The target is a PAS domain-containing protein from Leptospira.

Target sequence: MARDARYIDNELEKAEERLLKRLQVNQNRKAESFEIECSLDSNGKILEMSSQSLRLLQFVSSEMIGMNLEVFISETDLTKWKKIWIQVLDGNAVIHTEFSHNLKYEGITVLRWSFFMDEDRIIHCKAKDETAFLKNILDALLLSKEINKIQNLLQRLKS

Starting binder: SKLSPFELLFFDDFMKKVEPLMKEMAKNMGVDYNSPEYKKLFEEIKEEYYKRFEKEVEKAKQQ

Co-folded model of the target and the binder:
Amino acid sequence: MARDARYIDNELEKAEERLLKRLQVNQNRKAESFEIECSLDSNGKILEMSSQSLRLLQFVSSEMIGMNLEVFISETDLTKWKKIWIQVLDGNAVIHTEFSHNLKYEGITVLRWSFFMDEDRIIHCKAKDETAFLKNILDALLLSKEINKIQNLLQRLKS
Amino acid sequence: SKLSPFELLFFDDFMKKVEPLMKEMAKNMGVDYNSPEYKKLFEEIKEEYYKRFEKEVEKAKQQ
């Protein structure tokens, strides 16, 4: 019927609006910085831990202080951790290296770490939530012009 | 070049959200989303999104 195209356009507009609202919420959450700051001794023991550990790793910072940071690194990344740790102890700053972590209760997260040692041999660390970065890239794939592309491709399948 | 297992998990979870949206669009347009032609199209879109995701992740890692 002639009015089916107008109905379809309205429903696609509603679906697009719902998606754009979800993208705006994700972008607002991206704008909030979820960064861990911590310090380690030369054996890898956590001396200080910022409160963002609860949000990013599900461990309260006091649970982590006094433990070795290695304890919180997923088994699959332990060999990588040991290589990075040697470089840090040699006085080399390590920037933007990814480690997987098992969350306290269940699940895995990936944080992007940077390390450097100061003259007192305290290792300063920062970690950023890679999850928000990946979500932002993927959510951009569903912008309105990509939705129009999908609609045009589906139009070719009408018989 | 290749995505890590974690990045692949994120991509797969993303496609689980895309699939029902594309089915809703197909339904509203009168396209049979159970047809082999629709399933082939979905896989082509998935492959395109995979390549674009991989490219953006690689760019961010280069500094």

All structures and binding changes here are computed predictions, none confirmed by measurement.

## Trial 1

True or false: the starting binder would be predicted to bind better with Phe14 to Tyr and Arg52 to Pro. False: it ranks worse and is set aside.

The variant has no reliable pose. Before, Phe14 in the binder's first helix lies against target Leu138, Leu141 and Leu142, while Arg52 in the second forms a salt bridge with target Glu146. Proline cannot form that bridge and tends to break helices, making it the likelier culprit.

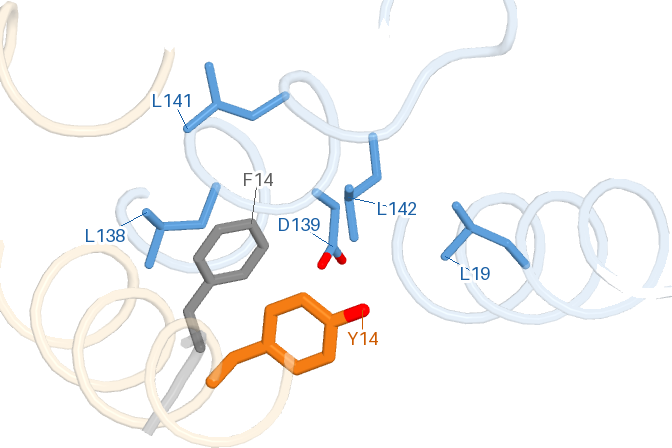
Phe14 to Tyr on the earlier pose, near target Leu138 and Asp139, with the old side chain gray, the new orange and target residues blue. Each close-up shows one of several predicted models, with close polar atoms joined by dashes; the discussion ignores those that don't recur across predictions.

## Trial 2

Does pairing Phe14 to Tyr with Met29 to Val improve or worsen predicted binding? It improves it, and both mutations stay.

Tyr14 still touches target Leu138 and Leu142, and its hydroxyl adds a hydrogen bond to target Asp139. Late in the first helix, Met29 contacts target Gln151, Leu154 and Gln155, whereas valine reaches only Gln155. The new bond plausibly helps, and the result strengthens the case against Pro52.

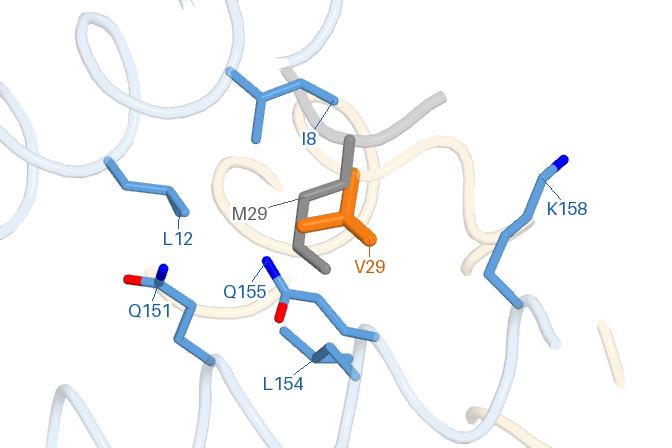
Met29 to Val, near target Gln151, Leu154 and Gln155.

## Trial 3

If the best design so far acquires Glu7 to Gln and Lys61 to Tyr, which way does predicted binding move? Upward, and both carry forward.

Early in the first helix, Glu7 sits near the like charges of target Glu98 and Glu130; neutral glutamine hydrogen-bonds to both. Near the binder's far end, Lys61 only grazes the target, while tyrosine rests against target His96, Arg112 and Phe133 and bonds to Glu130. Relieved repulsion and added packing could each contribute.

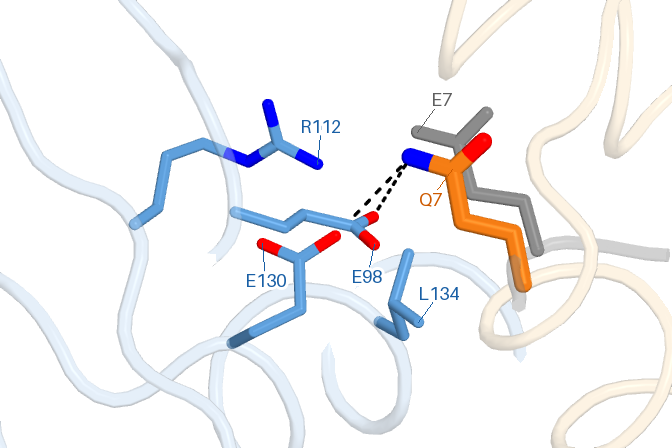
Glu7 to Gln, near target Glu98, Glu130 and Leu134.

## Trial 4

True or false: Tyr49 to Phe, Arg52 to Lys and Glu56 to Asp would beat the best design so far in predicted binding. False: the two roughly tie, so none is kept.

All three lie in the second helix. Phe49 gives up tyrosine's hydrogen bond to target Glu146 but still touches target Leu142. Lys52 preserves the salt bridge to Glu146, and the shorter Asp56 loosens contact with target Ile137. These conservative swaps appear to be tolerated together.

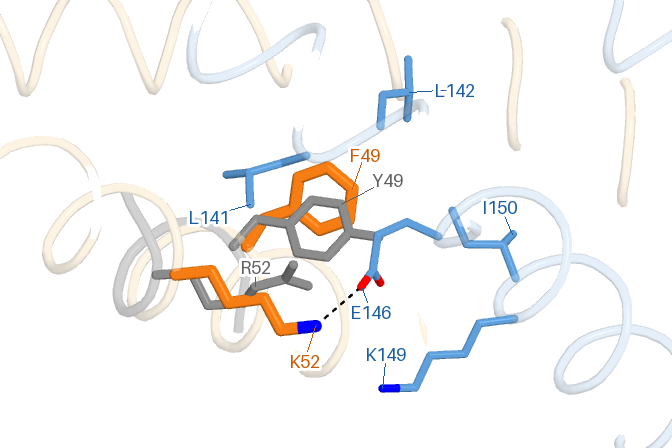
Tyr49 to Phe and Arg52 to Lys, near target Leu141, Leu142 and Glu146.

## Trial 5

Are Tyr14 to Phe and Tyr61 to Lys expected to help or hurt binding? They hurt it, and both tyrosines remain.

Phe14 regains target Leu141 but cannot hydrogen-bond to target Asp139. Lys61 holds no lasting contact, losing tyrosine's packing and its bond to target Glu130. At least one tyrosine evidently matters, though the trial cannot say which.

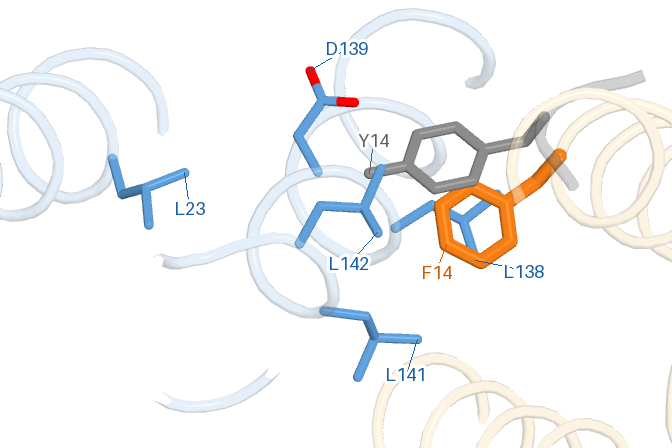
Tyr14 to Phe, near target Leu138, Asp139 and Leu141.

## Trial 6

Where would Glu56 to Arg and Gln62 to Ala send predicted binding? Upward, so both are adopted.

In the second helix, Glu56 touches target Ile137, and arginine's long side chain reaches target Leu141 as well. Binder residue 62, near the chain's end, has no stable contact in either form. The extra packing may help, although alanine could also steady the helix.

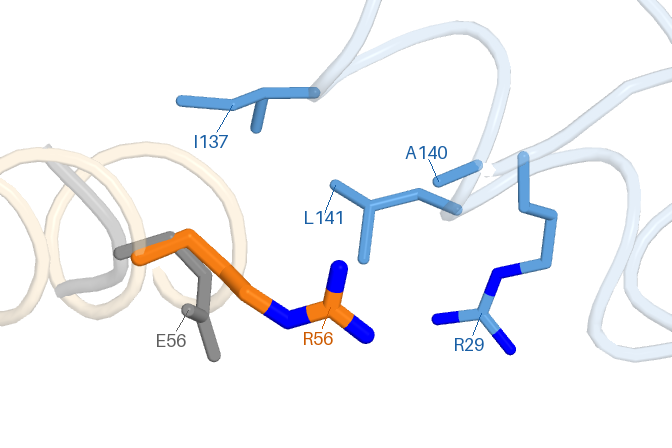
Glu56 to Arg, near target Ile137 and Leu141.

## Trial 7

True or false: adding Phe6 to Pro, Leu9 to Arg and Glu37 to Lys would raise predicted binding. True, and all three stay.

Phe6 contacts target Val110, Glu130 and Leu134; proline instead settles against target strand residues Glu98, Phe99 and Val110. It sits at the start of the first helix, where proline is easily accommodated. Leu9 has no steady partner, but arginine forms a salt bridge with target Asp77 and hydrogen bonds with Thr76 and Ser100, a plausible source of the gain. Second-helix residue 37 just brushes target Leu157 either way.

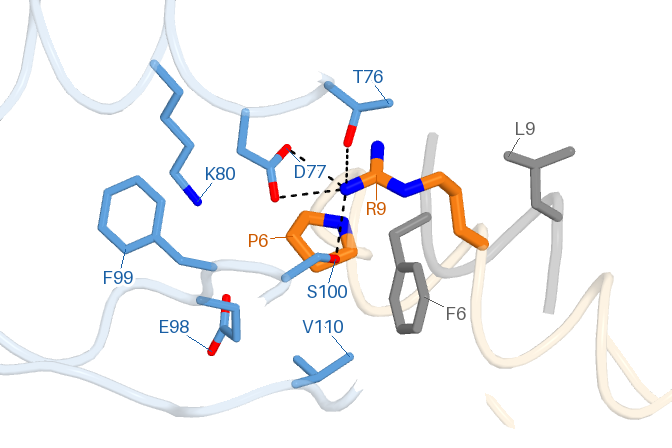
Phe6 to Pro and Leu9 to Arg, near target Asp77, Glu98, Ser100 and Val110.

## Trial 8

Do Phe10 to Met, Phe11 to Glu and Leu41 to Met strengthen or weaken modelled binding? They weaken it greatly and are discarded.

No dependable pose emerges. Both first-helix phenylalanines originally contact target Leu138, while Leu41 in the second helix meets target Leu153, Leu154 and Leu157. Putting glutamate's charge against a leucine is probably costly, but the methionines may share the blame.

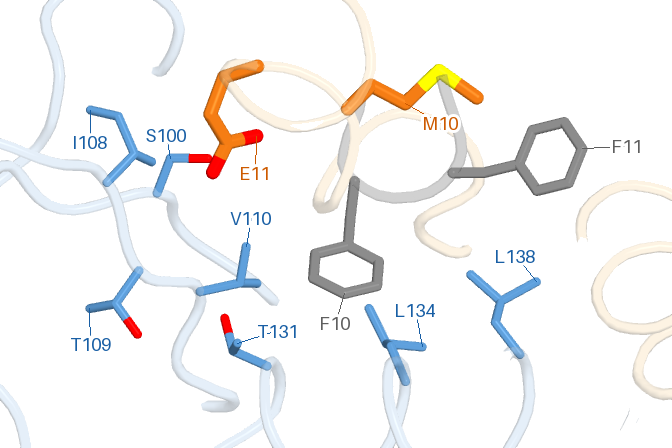
Phe10 to Met and Phe11 to Glu on the earlier pose, near target Leu134 and Leu138.

## Trial 9

Given Gln7 to Asp and Tyr61 to Phe, in which direction is binding expected to go? Sharply downward, so neither is kept.

The variant's placement is uncertain. Binder Gln7 and Tyr61 both hydrogen-bond to target Glu130 beforehand. Aspartate would return a negative charge to this acidic patch, and phenylalanine lacks the bonding hydroxyl. Either could explain the drop.

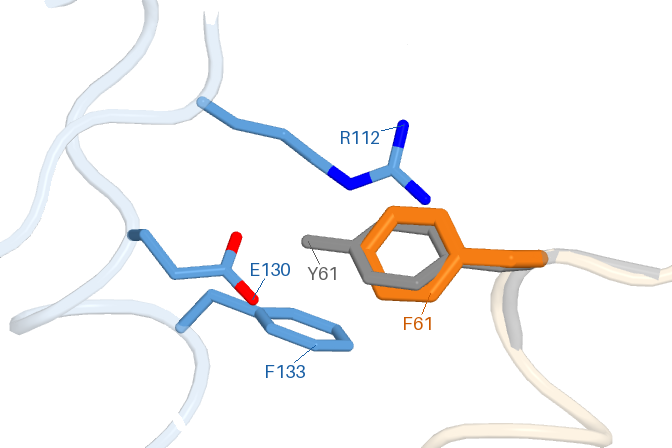
Tyr61 to Phe on the earlier pose, near target Arg112, Glu130 and Phe133.

## Trial 10

True or false: Val29 to Ala, Tyr38 to Phe and Tyr49 to Leu would outperform the best design so far in predicted binding. True, and all three carry forward.

Ala29 largely withdraws from target Leu154 and Gln155, while Phe38 in the second helix keeps tyrosine's contact with Leu154. Leu49 loses the hydrogen bond to target Glu146 and packs against target Leu138 and Leu141. Leucine may fit that hydrophobic surface well, but the contacts do not clearly explain the gain.

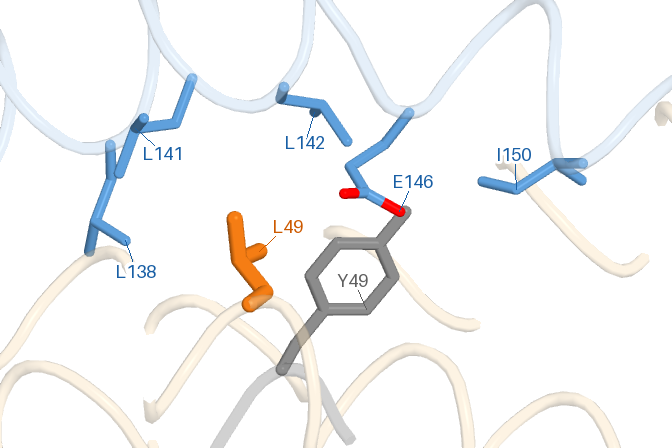
Tyr49 to Leu, near target Leu138, Leu141 and Glu146.

## Trial 11

Is predicted binding better or worse with Leu49 to Phe, Arg56 to Lys and Tyr61 to Arg? Neither; it looks neutral, and the best design so far stands.

Phe49 extends its contacts to target Leu142 and Glu146, and Lys56 retains target Ile137 and Leu141. Arg61 still touches target Phe133 and replaces tyrosine's hydrogen bond to Glu130 with a salt bridge, but brings positive charge beside target Arg112. Gains and losses may cancel.

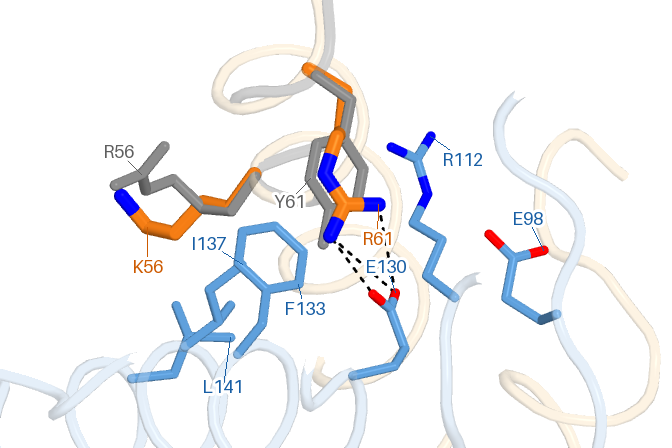
Tyr61 to Arg and Arg56 to Lys, with the old binder on the new pose, near target Arg112, Glu130 and Ile137.

## Trial 12

What would Ala26 to Asn and Phe53 to Trp do to predicted binding? Lower it steeply, and both are dropped.

This variant finds no convincing pose. Ala26 in the first helix originally touches target Leu154, and Phe53 in the second nestles among target Leu134, Ile137 and Leu138. Asparagine may be too polar for its spot, or tryptophan too bulky.

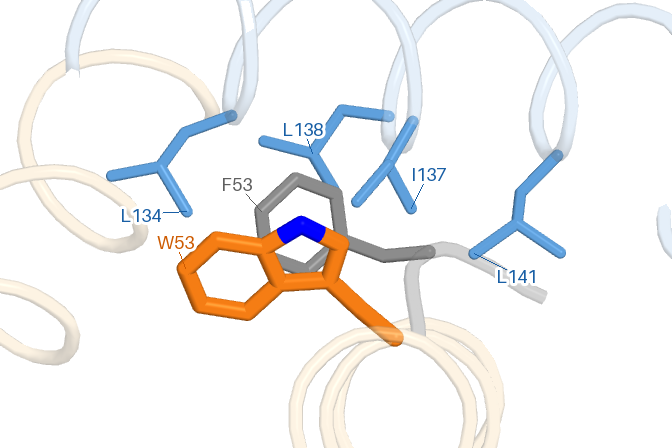
Phe53 to Trp, near target Leu134, Ile137 and Leu138.

## Trial 13

True or false: Pro6 to Leu, Phe10 to Val and Val31 to Ile would give stronger predicted binding. False: the variant falls far behind and is not kept.

Leu6 loses proline's contacts with target Glu98 and Phe99, and binder Ser4 and Gln7 lose their hydrogen bonds to the target. Val10 keeps target Thr131 and Leu134 but no longer reaches Lys135 or Leu138. In the binder's loop, Ile31 keeps valine's partners, target Leu154, Leu157 and Lys158. The losses cluster around the start of the first helix, suggesting the trouble lies there.

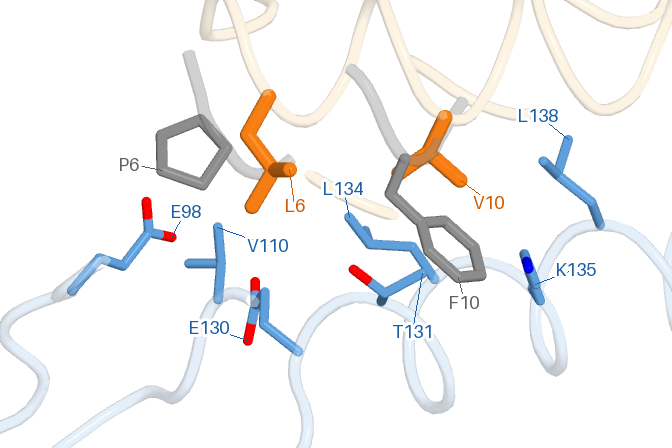
Pro6 to Leu and Phe10 to Val, near target Glu98, Val110 and Leu134.

## Trial 14

Do Arg9 to Leu, Phe10 to Asp and Ala29 to Glu improve or worsen expected binding? They worsen it severely, and none is retained.

No trustworthy pose remains. Leu9 cannot reproduce arginine's bonds to target Thr76, Asp77 and Ser100. Asp10 would put charge where phenylalanine covers target Leu134 and Leu138, a likely penalty. Binder Ala29 has little target contact to lose, so glutamate's effect there is unclear.

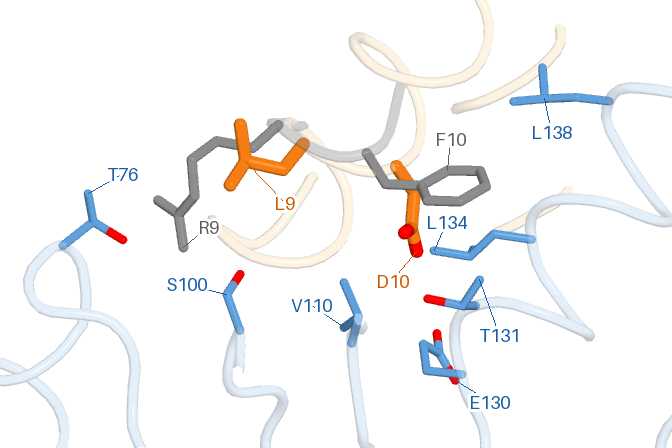
Phe10 to Asp and Arg9 to Leu on the earlier pose, near target Thr76, Ser100 and Leu134.

## Trial 15

If Ile45 to Arg and Phe53 to Leu are introduced, where does predicted binding go? Probably nowhere, so the best design so far is unchanged.

In the second helix, Arg45 trades isoleucine's contact with target Ile150 for Leu153 and gains a salt bridge to target Glu146. However, it sits near the like charge of target Lys149, whose bridge to binder Glu48 disappears, perhaps offsetting the gain. Leu53 keeps phenylalanine's hydrophobic partners, suggesting that a ring is not essential there.

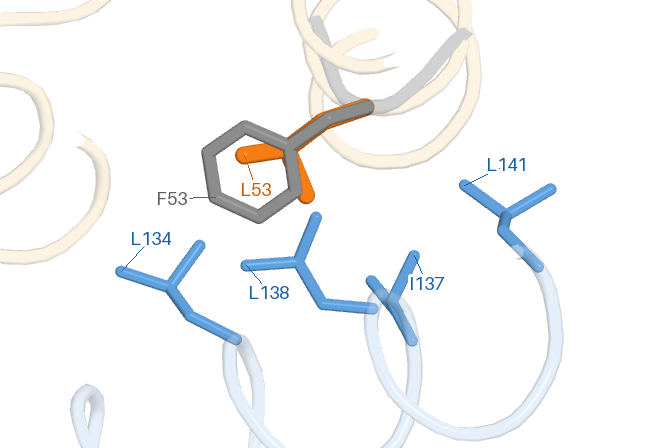
Phe53 to Leu, with the old binder on the new pose, near target Leu134, Ile137 and Leu138.

## Trial 16

True or false: Phe10 to Val with Glu48 to Asp would surpass the best design so far in predicted binding. True, and both are kept.

Val10 gives up target Thr131, Lys135 and Leu138, retains Leu134 and picks up Val110. In the second helix, Asp48 preserves the salt bridge to target Lys149 and now touches target Glu146, despite their like charges. These contacts offer no clear reason for the gain. Valine is evidently acceptable at binder position 10, so the drop in trial 13 probably involves the accompanying mutations.

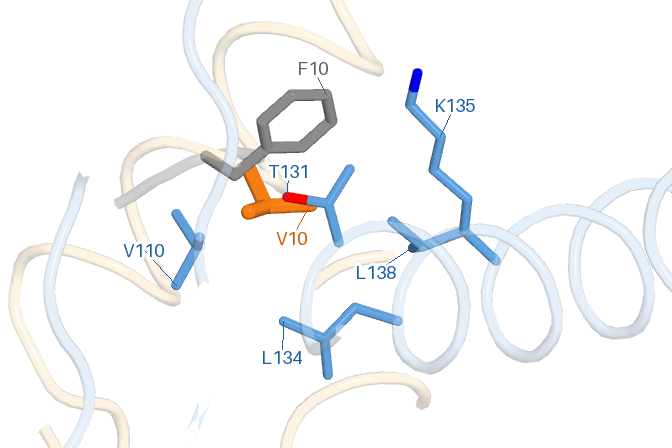
Phe10 to Val, near target Val110, Leu134 and Leu138.

## The resulting design

Trial 16 gives the best design overall, with a confidently modelled interface and far better predicted binding than the starting binder.

Final binder: SKLSPPQLRVFDDYMKKVEPLMKEMAKNAGVDYNSPKFKKLFEEIKEDLYKRFEKRVEKAYAQ

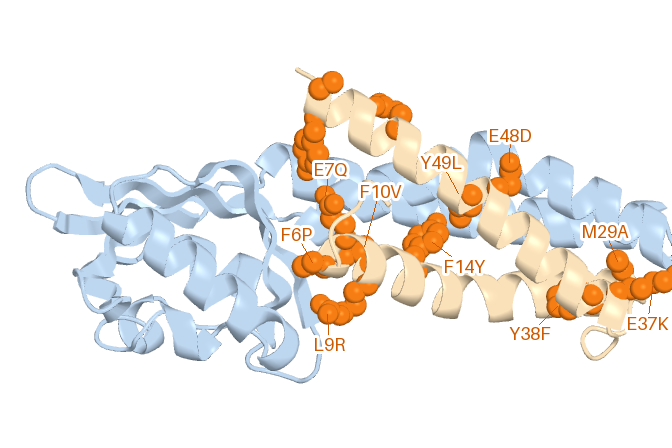
The final complex, with the target pale blue, the binder pale orange and side chains that differ from the start as orange spheres.

## What does this target want from a binder?

The predictions favor hydrophobic cover for the target's helical surface from Leu134 to Leu157. Binder positions 10, 11, 49 and 53 cover the stretch from Leu134 to Leu141, while Met22, Met25, Val31, Phe38, Leu41 and Ile45 cover Ile150 through Leu157. Bulk is not always needed: valine serves at 10, and leucine at 49 and 53.

Around that core, they favor matched polar groups. Binder Tyr14 bonds to target Asp139, Gln7 and Tyr61 to target Glu130, and Arg9 to target Ser100. A positive side chain at binder position 52 pairs with target Glu146, and a negative one at 48 with target Lys149. Binder Pro6 fits against the target's strands, and Arg56 lies along target Ile137.

They argue against acidic residues at binder positions 7, 10 and 11, proline within the second helix, and combining Asn26 with Trp53. Since every trial changes several residues, these preferences remain inferences.